Side-chain swaps in a nanobody against a putative Se/S carrier protein

The target is a putative Se/S carrier protein-like domain-containing protein from a Clostridiales bacterium.

Target sequence: MNDYIIAVFSLRTSTMQFNSALNRGGVKSLVIETPKAASASCGISVRFDIKNLERAKDILKQSGIKNFVRFYRVSFMYNQTRLTPVN

Starting nanobody, numbered sequentially along the chain: QVQLQESGGGLVQAGGSLRLSCAASGTIISRNLSGWYRQAPGKEREFVATIDKDGSTDYADSVKGRFTISRDNAKNTVYLQMNSLKPEDTAVYYCAVFKLGRVDDPDAKNYWGQGTQVTVSS

Computed backbone of the complex, before any changes:
Amino acid sequence: MNDYIIAVFSLRTSTMQFNSALNRGGVKSLVIETPKAASASCGISVRFDIKNLERAKDILKQSGIKNFVRFYRVSFMYNQTRLTPVN
Amino acid sequence: QVQLQESGGGLVQAGGSLRLSCAASGTIISRNLSGWYRQAPGKEREFVATIDKDGSTDYADSVKGRFTISRDNAKNTVYLQMNSLKPEDTAVYYCAVFKLGRVDDPDAKNYWGQGTQVTVSS
């Protein structure tokens, strides 16, 4: 199972805009509840496969979408979910 | 099985109003994040508005003050009231329901309707 990336924004409108931009750009993505460990969130985030991280970064940069907080890598180990900040 | 059916689109003069409806079956609107997106010819689908479980609303800057999202829980229906319409509002409007889950939830899903055409003539 590949790890996921979540993109966290401080505004819900930014989250929805990025989800739309990723799908338009060919990166399959879902809106999900932001894990509690990810602070400074608006409560929803965009999840996509880690293999698309560099493409997602390019789409974000080109989009001009505001209020981006950060990407997190989501890892699954021993029935636990771990979030690691990603630059 | 979730189905979303949009209605209320049509041809309208600039400055006019339309009300779009999205009737849902197989999911409960009041328990999910719901919204409207639109796609103009030759352009990408863009966010328009959302309404959350608690009734909180969010709008794209381009429609703020002109459009109002609402819902009728008894009819399991989401609405988009569009006032002061402009030719640039011309698009196919899609209803969306976001069955949110945790990051690892296999049941988290985004559902889309078939779309309804809105054409605003100058």
């Amino acid at each position: 199972m590949n790890d996921y990336i979540i993109a966290v924004f401080s505004l819900r409108t930014s989250t929805m805009q990025f989800n739309s931009a990723l799908n338009r750009g060919g990166v399959k993505s879902l809106v999900i509840e932001t894990p509690k460990a990810a602070s400074a969130s608006c409560g929803i985030s965009v999840r996509f496969d880690i293999k698309n991280l560099e493409r997602a970064k390019d789409i974000l940069k080109q989009s001009g979408i505001k209020n981006f907080v950060r990407f997190y890598r989501v890892s699954f180990m021993y029935n636990q979910t771990r979030l690691t900040p990603v630059n | 099985q979730v189905q979303l059916q949009e209605s209320g689109g049509g041809l309208v003069q600039a400055g006019g109003s339309l009300r779009l409806s999205c009737a849902a079956s197989g999911t409960i609107i009041s328990r999910n994040l719901s919204g409207w997106y639109r796609q103009a010819p030759g352009k990408e689908r863009e966010f328009v508005a959302t309404i959350d479980k608690d009734g909180s609303t969010d709008y794209a800057d381009s429609v703020k003050g002109r459009f109002t999202i609402s819902r009728d829980n008894a009819k399991n229906t989401v609405y988009l009231q569009m006032n002061s319409l402009k030719p640039e509002d011309t698009a196919v409007y899609y209803c969306a329901v976001f069955k949110l889950g945790r990051v690892d939830d296999p049941d988290a899903k985004n559902y889309w309707g078939q779309g309804t055409q809105v054409t605003v003539s100058s």

All structures and binding outcomes here are computed, and none comes from an experiment.

What does Asp104Glu/Asn110Val do in the nanobody's CDR3 loop? Predicted binding is reduced, so the starting design remains the reference, the best design so far. There, Asp104 rests against target Phe76, while Asn110 touches target Leu30 and hydrogen-bonds to the backbone of Val31. Valine's side chain cannot make that bond, but the variant has no reliable modelled position on the target, and neither swap can be singled out.

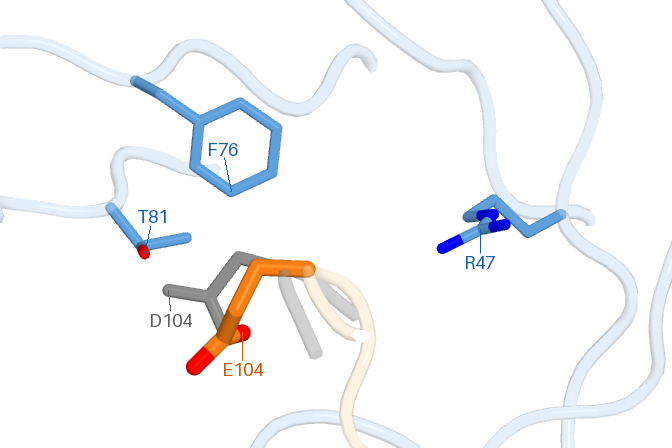
Asp104Glu near target Arg47, Phe76 and Thr81, with the old side chain gray, the new one orange and target residues blue. Dashes in these pictures mark polar contacts in a single prediction; the text counts only contacts that most of the models share.

How does Thr50Tyr/Asp52Leu fare in CDR2? Predicted binding is about the same, and the reference stays. Tyr50 keeps threonine's contact with target Met16 and also reaches Arg12. Leu52 gives up a salt bridge to that arginine and leans on it instead. Arginine has a hydrocarbon stem beneath its charged tip, so nonpolar contact may make up for the lost charge pair.

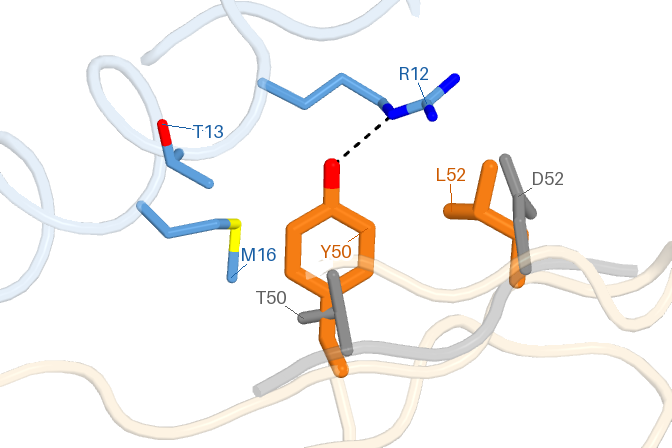
Thr50Tyr/Asp52Leu with target Arg12, Thr13 and Met16.

What about Tyr59Arg/Leu100Ala, in CDR2 and CDR3? This step is computed to be unfavorable and is dropped. Tyr59 only grazes target Thr13, whereas Leu100 lies against Val31 and Ile32 on a target strand. Alanine may be too small to cover that hydrophobic patch, although the second swap and an uncertain binding geometry leave the cause open.

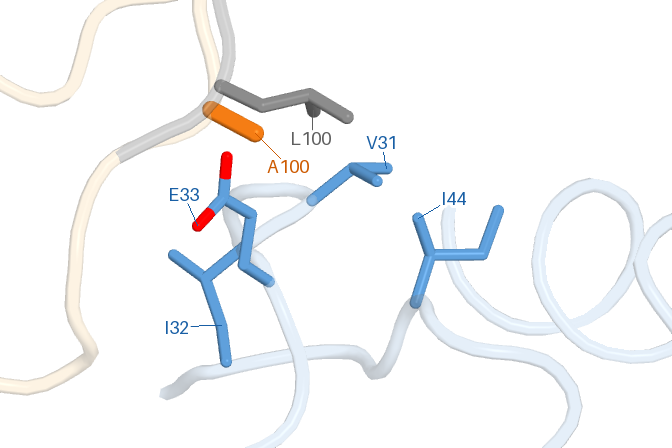
Leu100Ala beside target Val31, Ile32, Glu33 and Ile44.

What happens with Asp58Ala/Gly101Pro, in the same loops? Predicted binding falls, and no dependable complex emerges. In the reference, Asp58 touches target Arg12 and Thr13 and forms a salt bridge with the arginine, while Gly101 makes a backbone-to-backbone hydrogen bond with target Glu33. Alanine removes the charge, and proline restricts the backbone and lacks an amide hydrogen. Either could be costly.

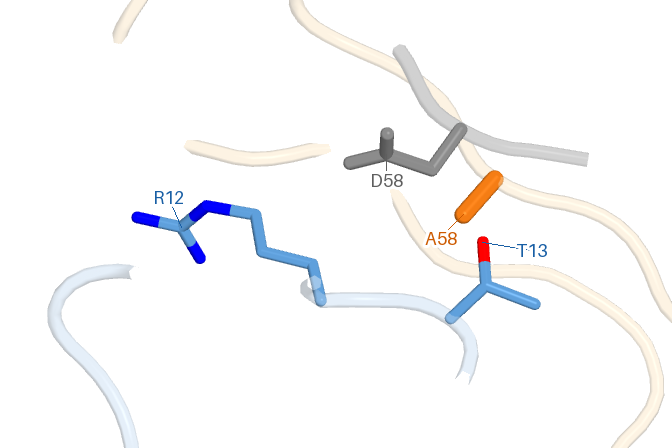
Asp58Ala with target Arg12 and Thr13.

How does Asp52Ile do alone? Predicted binding is essentially unchanged, and the swap is not kept. Like leucine, isoleucine trades the salt bridge for packing against target Arg12. This position seems not to need a negative charge, perhaps because the nanobody's Asp58 still supplies one.

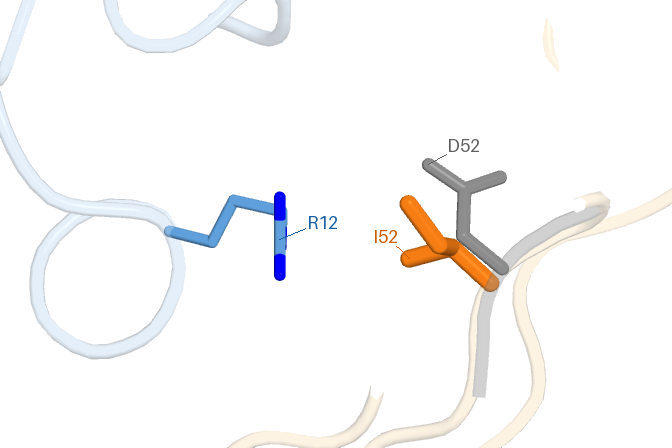
Asp52Ile next to target Arg12.

And Asn110Met, in CDR3? Predicted binding again holds level, so the reference stands. Methionine stays against target Leu30 but loses the hydrogen bond to Val31, while elsewhere the nanobody's Lys53 gains a salt bridge to target Glu33. The lost bond appears dispensable here, or is offset by the new charge pair.

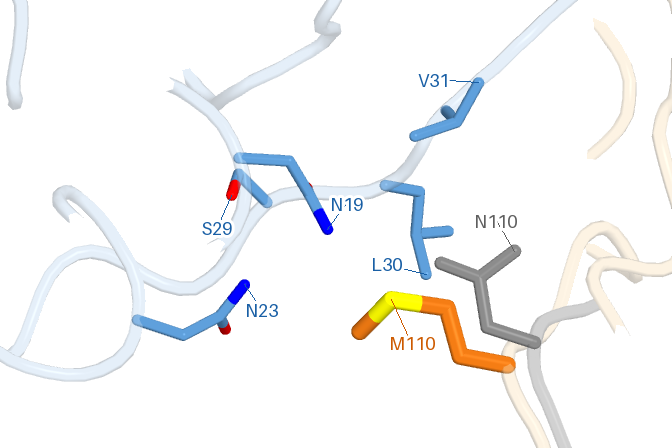
Asn110Met among target Asn19, Asn23, Ser29, Leu30 and Val31.

What does Gly101Lys do to the same loop? It is computed to be neutral and is set aside. Lysine preserves the backbone hydrogen bond with target Glu33 and adds no side-chain contact, though the neighboring Leu100 now reaches target Ile44. Position 101 seems to contribute through its main chain, with room for a long side chain.

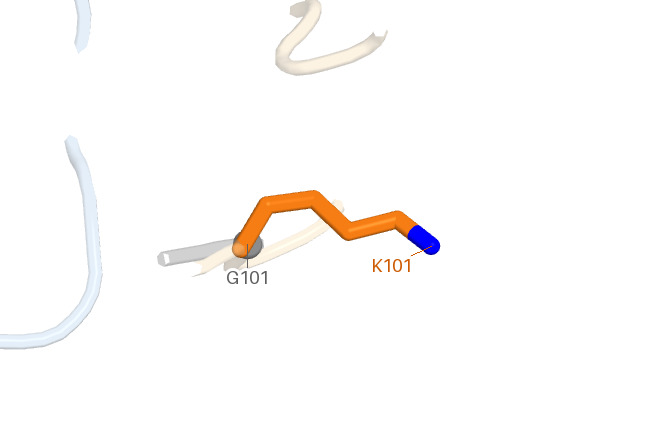
Gly101Lys, with no target residue near enough to be drawn.

What comes of Tyr59Thr/Gly101Pro? Predicted binding is reduced, with no trustworthy placement on the target, and the pair is discarded. Tyr59 has little contact to lose, but Gly101 carries the backbone bond to target Glu33. Both proline variants fare poorly while lysine is tolerated, which suggests a backbone problem, although proline never appears alone.

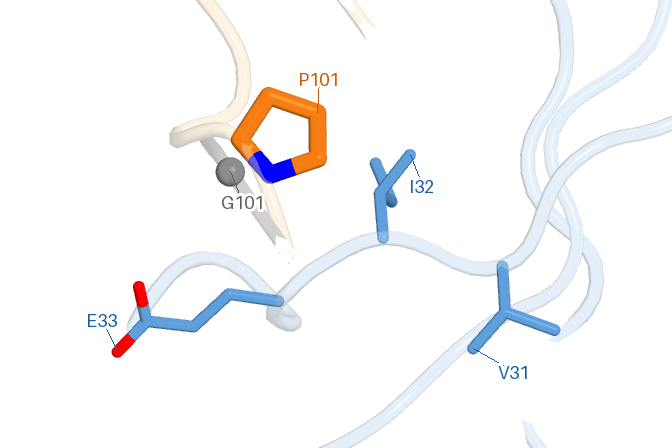
Gly101Pro alongside target Val31, Ile32 and Glu33.

How does the nanobody take Asp58Asn/Leu100Phe? The combination is computed to be unfavorable, and the reference is retained. Asparagine resembles aspartate in shape but cannot form its salt bridge with target Arg12. Phenylalanine puts a rigid ring where leucine fits against target Val31 and Ile32. Lost charge and crowding are both plausible, and the modelled complex is too uncertain to distinguish them.

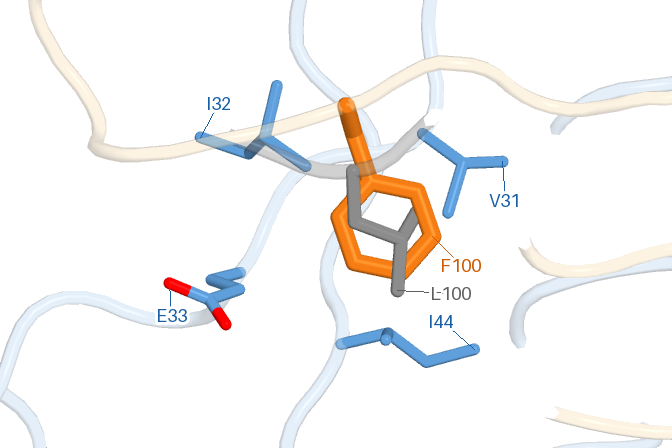
Leu100Phe with target Val31, Ile32, Glu33 and Ile44.

What is the effect of Tyr59Trp in CDR2? Predicted binding is unchanged, and tyrosine stays. Tryptophan merely brushes target Thr13, just as tyrosine does. The larger ring probably sits too far toward the edge of the interface to add anything.

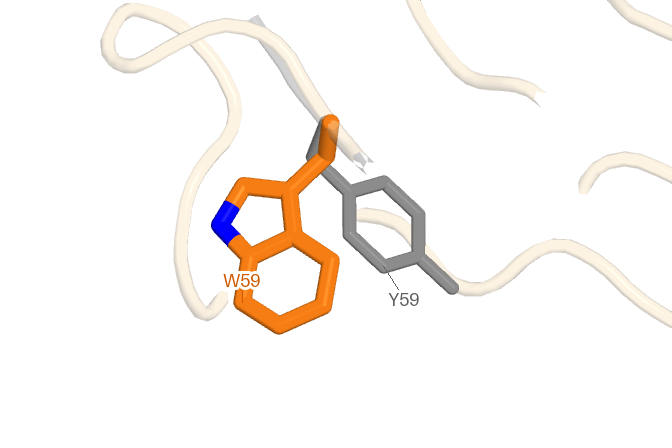
Tyr59Trp, with no target residue close enough to show.

Where does Leu100Val/Asn110Tyr leave CDR3? Predicted binding stays roughly where it was, and neither swap is adopted. Val100 keeps the contacts with target Val31 and Ile32 and adds Glu33. Tyr110 retains asparagine's contacts and adds a hydrogen bond to target Asn19, while the nanobody's Val103 stops packing against target Arg47. Either the changes matter little, or one swap's gain hides the other's cost.

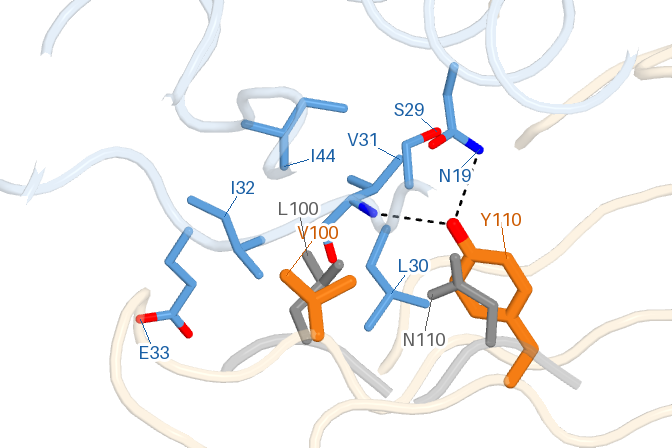
Leu100Val/Asn110Tyr with target Asn19, Ser29, Leu30, Val31, Ile32, Glu33 and Ile44.

What does Lys53Arg/Leu100Ile do across CDR2 and CDR3? Predicted binding is greatly improved, and this design becomes the reference. Lys53 has no lasting contact in the starting design, but Arg53 forms a salt bridge with target Glu33. Ile100 covers target Val31 and Ile32 and extends to Glu33 too. In the framework, Arg45 replaces Glu44 in packing against target Arg24.

Arginine's broad charged group suits a carboxylate, and isoleucine branches near the backbone like valine while keeping leucine's bulk. Both could help, but the credit cannot be divided between them.

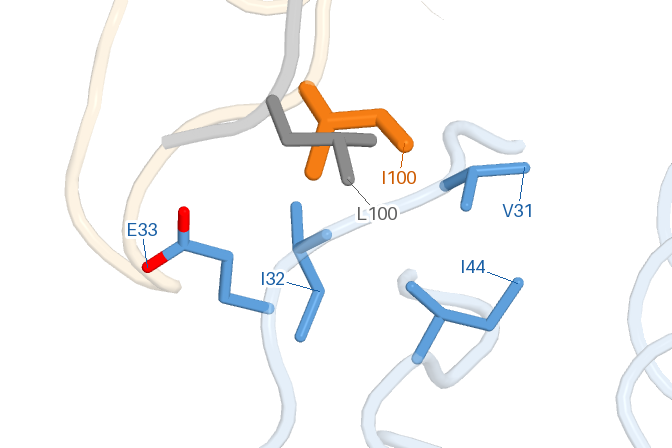
Leu100Ile against target Val31, Ile32, Glu33 and Ile44.

How does Gly101Asp/Asp104Glu fare in this new background? Predicted binding drops sharply, and both CDR3 swaps are rejected. The reference's backbone bond from Gly101 to target Glu33 and contact from Asp104 to target Phe76 give way to an unreliable complex. Asp101 might be repelled by Glu33, and a longer acid at 104 might suit the aromatic neighbor poorly. Glu104 has now featured in two unfavorable pairs, but never alone.

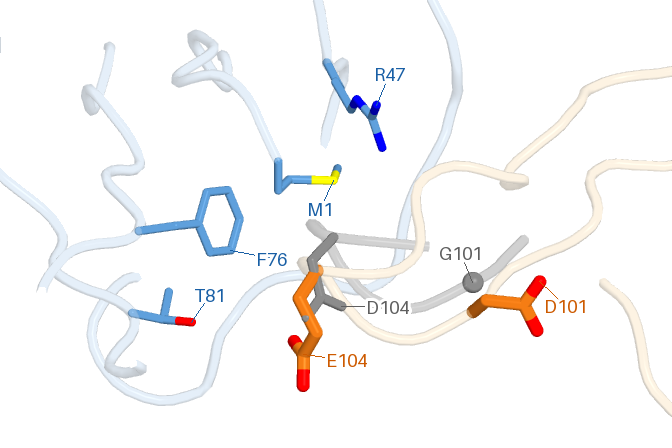
Gly101Asp/Asp104Glu with target Met1, Arg47, Phe76 and Thr81.

What about Ile28Thr/Asp104Phe, in CDR1 and CDR3? This step is computed to be favorable, and both swaps enter the reference. Position 28 makes no steady contact before or after. Where Asp104 touches only target Phe76, Phe104 spreads across Tyr4, Val74, Ser75 and Phe76, and the nearby Val103 regains its packing on target Arg47. A ring suits this largely aromatic and hydrophobic surface, making Phe104 the likelier contributor, though an indirect effect of Thr28 remains possible.

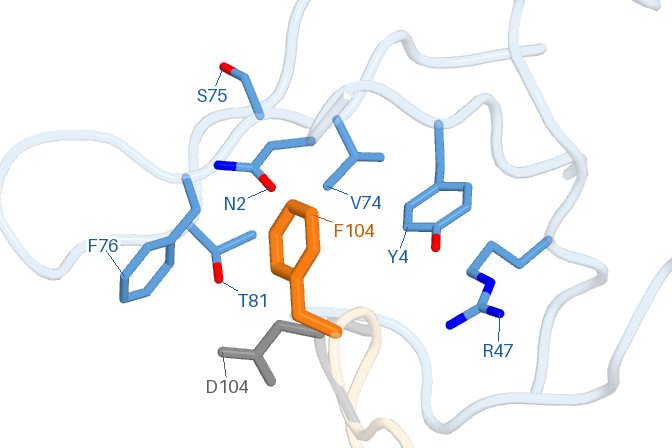
Asp104Phe among target Asn2, Tyr4, Arg47, Val74, Ser75, Phe76 and Thr81.

What follows from Phe104Gly on its own? Predicted binding is reduced, so phenylalanine stays. Glycine only skims target Met1, Tyr4 and Phe76. The nanobody's Val103 picks up target Phe76 and Thr81, but framework contacts with Met16 and Gln17 on the target helix are lost. This single swap supports a real role for the ring, which the neighboring valine apparently cannot take over.

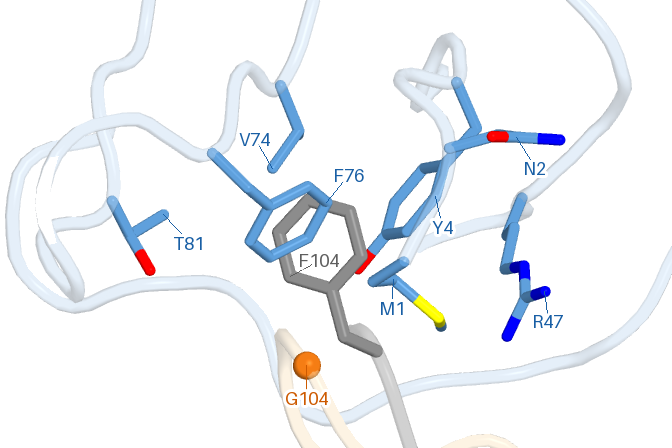
Phe104Gly with target Met1, Asn2, Tyr4, Arg47, Val74, Phe76 and Thr81.

How does Asn110Tyr behave in the current reference? Predicted binding is much reduced, and asparagine is kept. Here Asn110 touches target Leu30 and hydrogen-bonds to the backbone of Ser29. Tyr110 keeps Leu30 and bonds to target Asn19 and the Val31 backbone instead. Meanwhile, the framework's Tyr37 loses its hydrogen bond to target Met16 and its packing on Met16 and Ser20.

The bulky ring may make its local bonds at the expense of the nanobody's fit on the helix. Since the same swap is tolerated alongside Val100 in the starting design, its cost seems to depend on the surrounding residues.

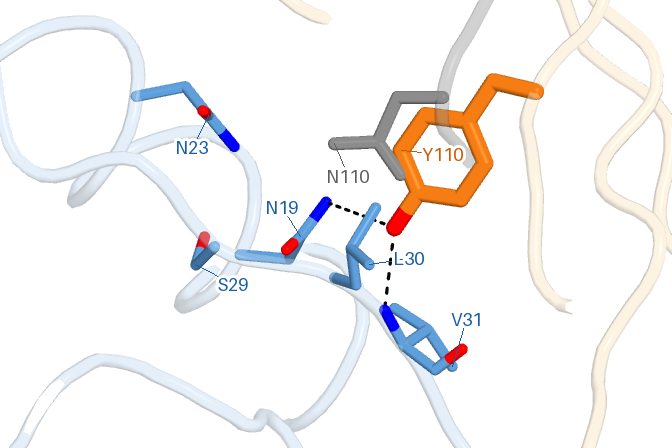
Asn110Tyr near target Asn19, Asn23, Ser29, Leu30 and Val31.

What does Ile100Tyr/Val103Asp do within CDR3? It is computed to be strongly unfavorable, with no convincing bound arrangement, and is not carried forward. In the reference, Ile100 lies along target Val31 to Glu33. Val103 nestles among target Ile32, Pro35, Arg47 and Val74, with its backbone hydrogen-bonded to Arg47. Tyrosine may crowd the strand, and aspartate would put a charge in a mostly nonpolar site, even with an arginine nearby. The step cannot separate these effects.

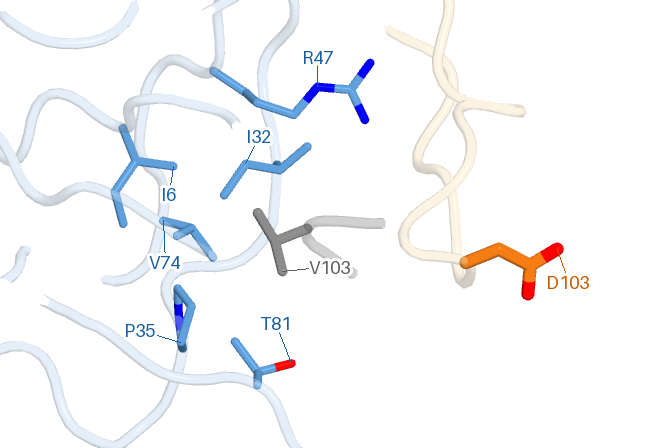
Val103Asp laid onto the reference's pose, with target Ile6, Ile32, Pro35, Arg47, Val74 and Thr81.

And Thr50Met, in CDR2? Predicted binding is greatly improved, and the swap joins the reference. Thr50 by now hardly touches target Met16, whereas Met50 packs against target Arg12. The nanobody's Ser56 gains a hydrogen bond to that arginine and Phe104 reaches target Thr81, although Tyr37 and Val103 lose packing on target Met16 and Arg47, respectively.

Flexible methionine may fit along the arginine's stem and help position its tip. Contact alone is probably not enough, since Tyr50 also reaches Arg12 with no predicted gain, albeit in the starting design and with Asp52 replaced.

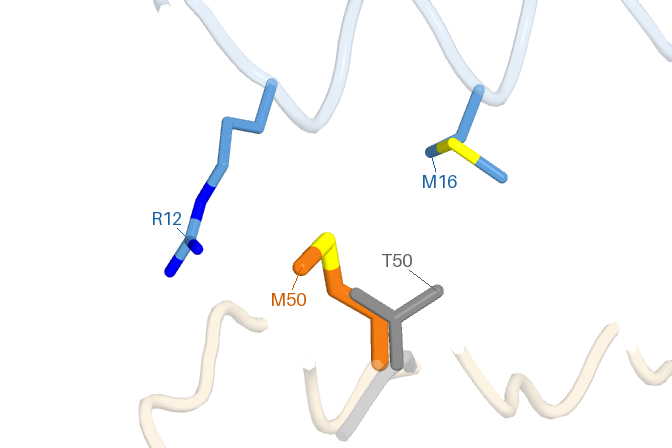
Thr50Met with target Arg12 and Met16.

That design is the best overall. It carries Ile28Thr/Thr50Met/Lys53Arg/Leu100Ile/Asp104Phe, has a confidently modelled interface, and is predicted to bind far better than the start.

Final nanobody: QVQLQESGGGLVQAGGSLRLSCAASGTTISRNLSGWYRQAPGKEREFVAMIDRDGSTDYADSVKGRFTISRDNAKNTVYLQMNSLKPEDTAVYYCAVFKIGRVFDPDAKNYWGQGTQVTVSS

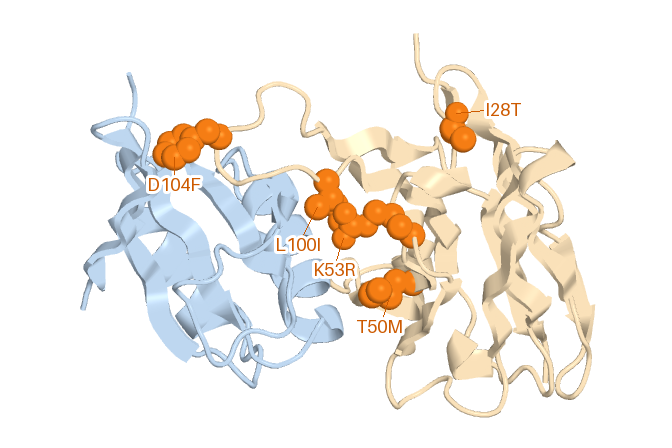
The final complex, with the target pale blue, the nanobody pale orange and side chains that differ from the start as orange spheres.

So what does this target want from a binder? On its helix, the predictions favor surrounding Arg12 with a flexible nonpolar side chain, the nanobody's Met50, and polar partners at Asp52, Ser56 and Asp58. Position 52 also tolerates an aliphatic residue in the starting design, whereas both pairs that remove the charge at 58 fare worse. The nanobody's Leu33, Phe47 and Phe98 cover target Met16, and Tyr37 hydrogen-bonds to its backbone.

Along the target's strands, the predictions favor a medium-sized branched side chain at nanobody position 100, with Ile100 paired with Arg53 to engage target Glu33. The best design also keeps a backbone at 101 that can hydrogen-bond to Glu33, a small hydrophobic residue at 103, an aromatic ring at 104 against target Tyr4, Val74 and Phe76, and a compact asparagine at 110.

The clearest things to avoid, judging by single swaps in the improved designs, are glycine at 104 and tyrosine at 110. With less certainty, because they appear only in pairs, the predictions also argue against alanine or an aromatic ring at 100, proline or aspartate at 101, aspartate at 103 and glutamate at 104.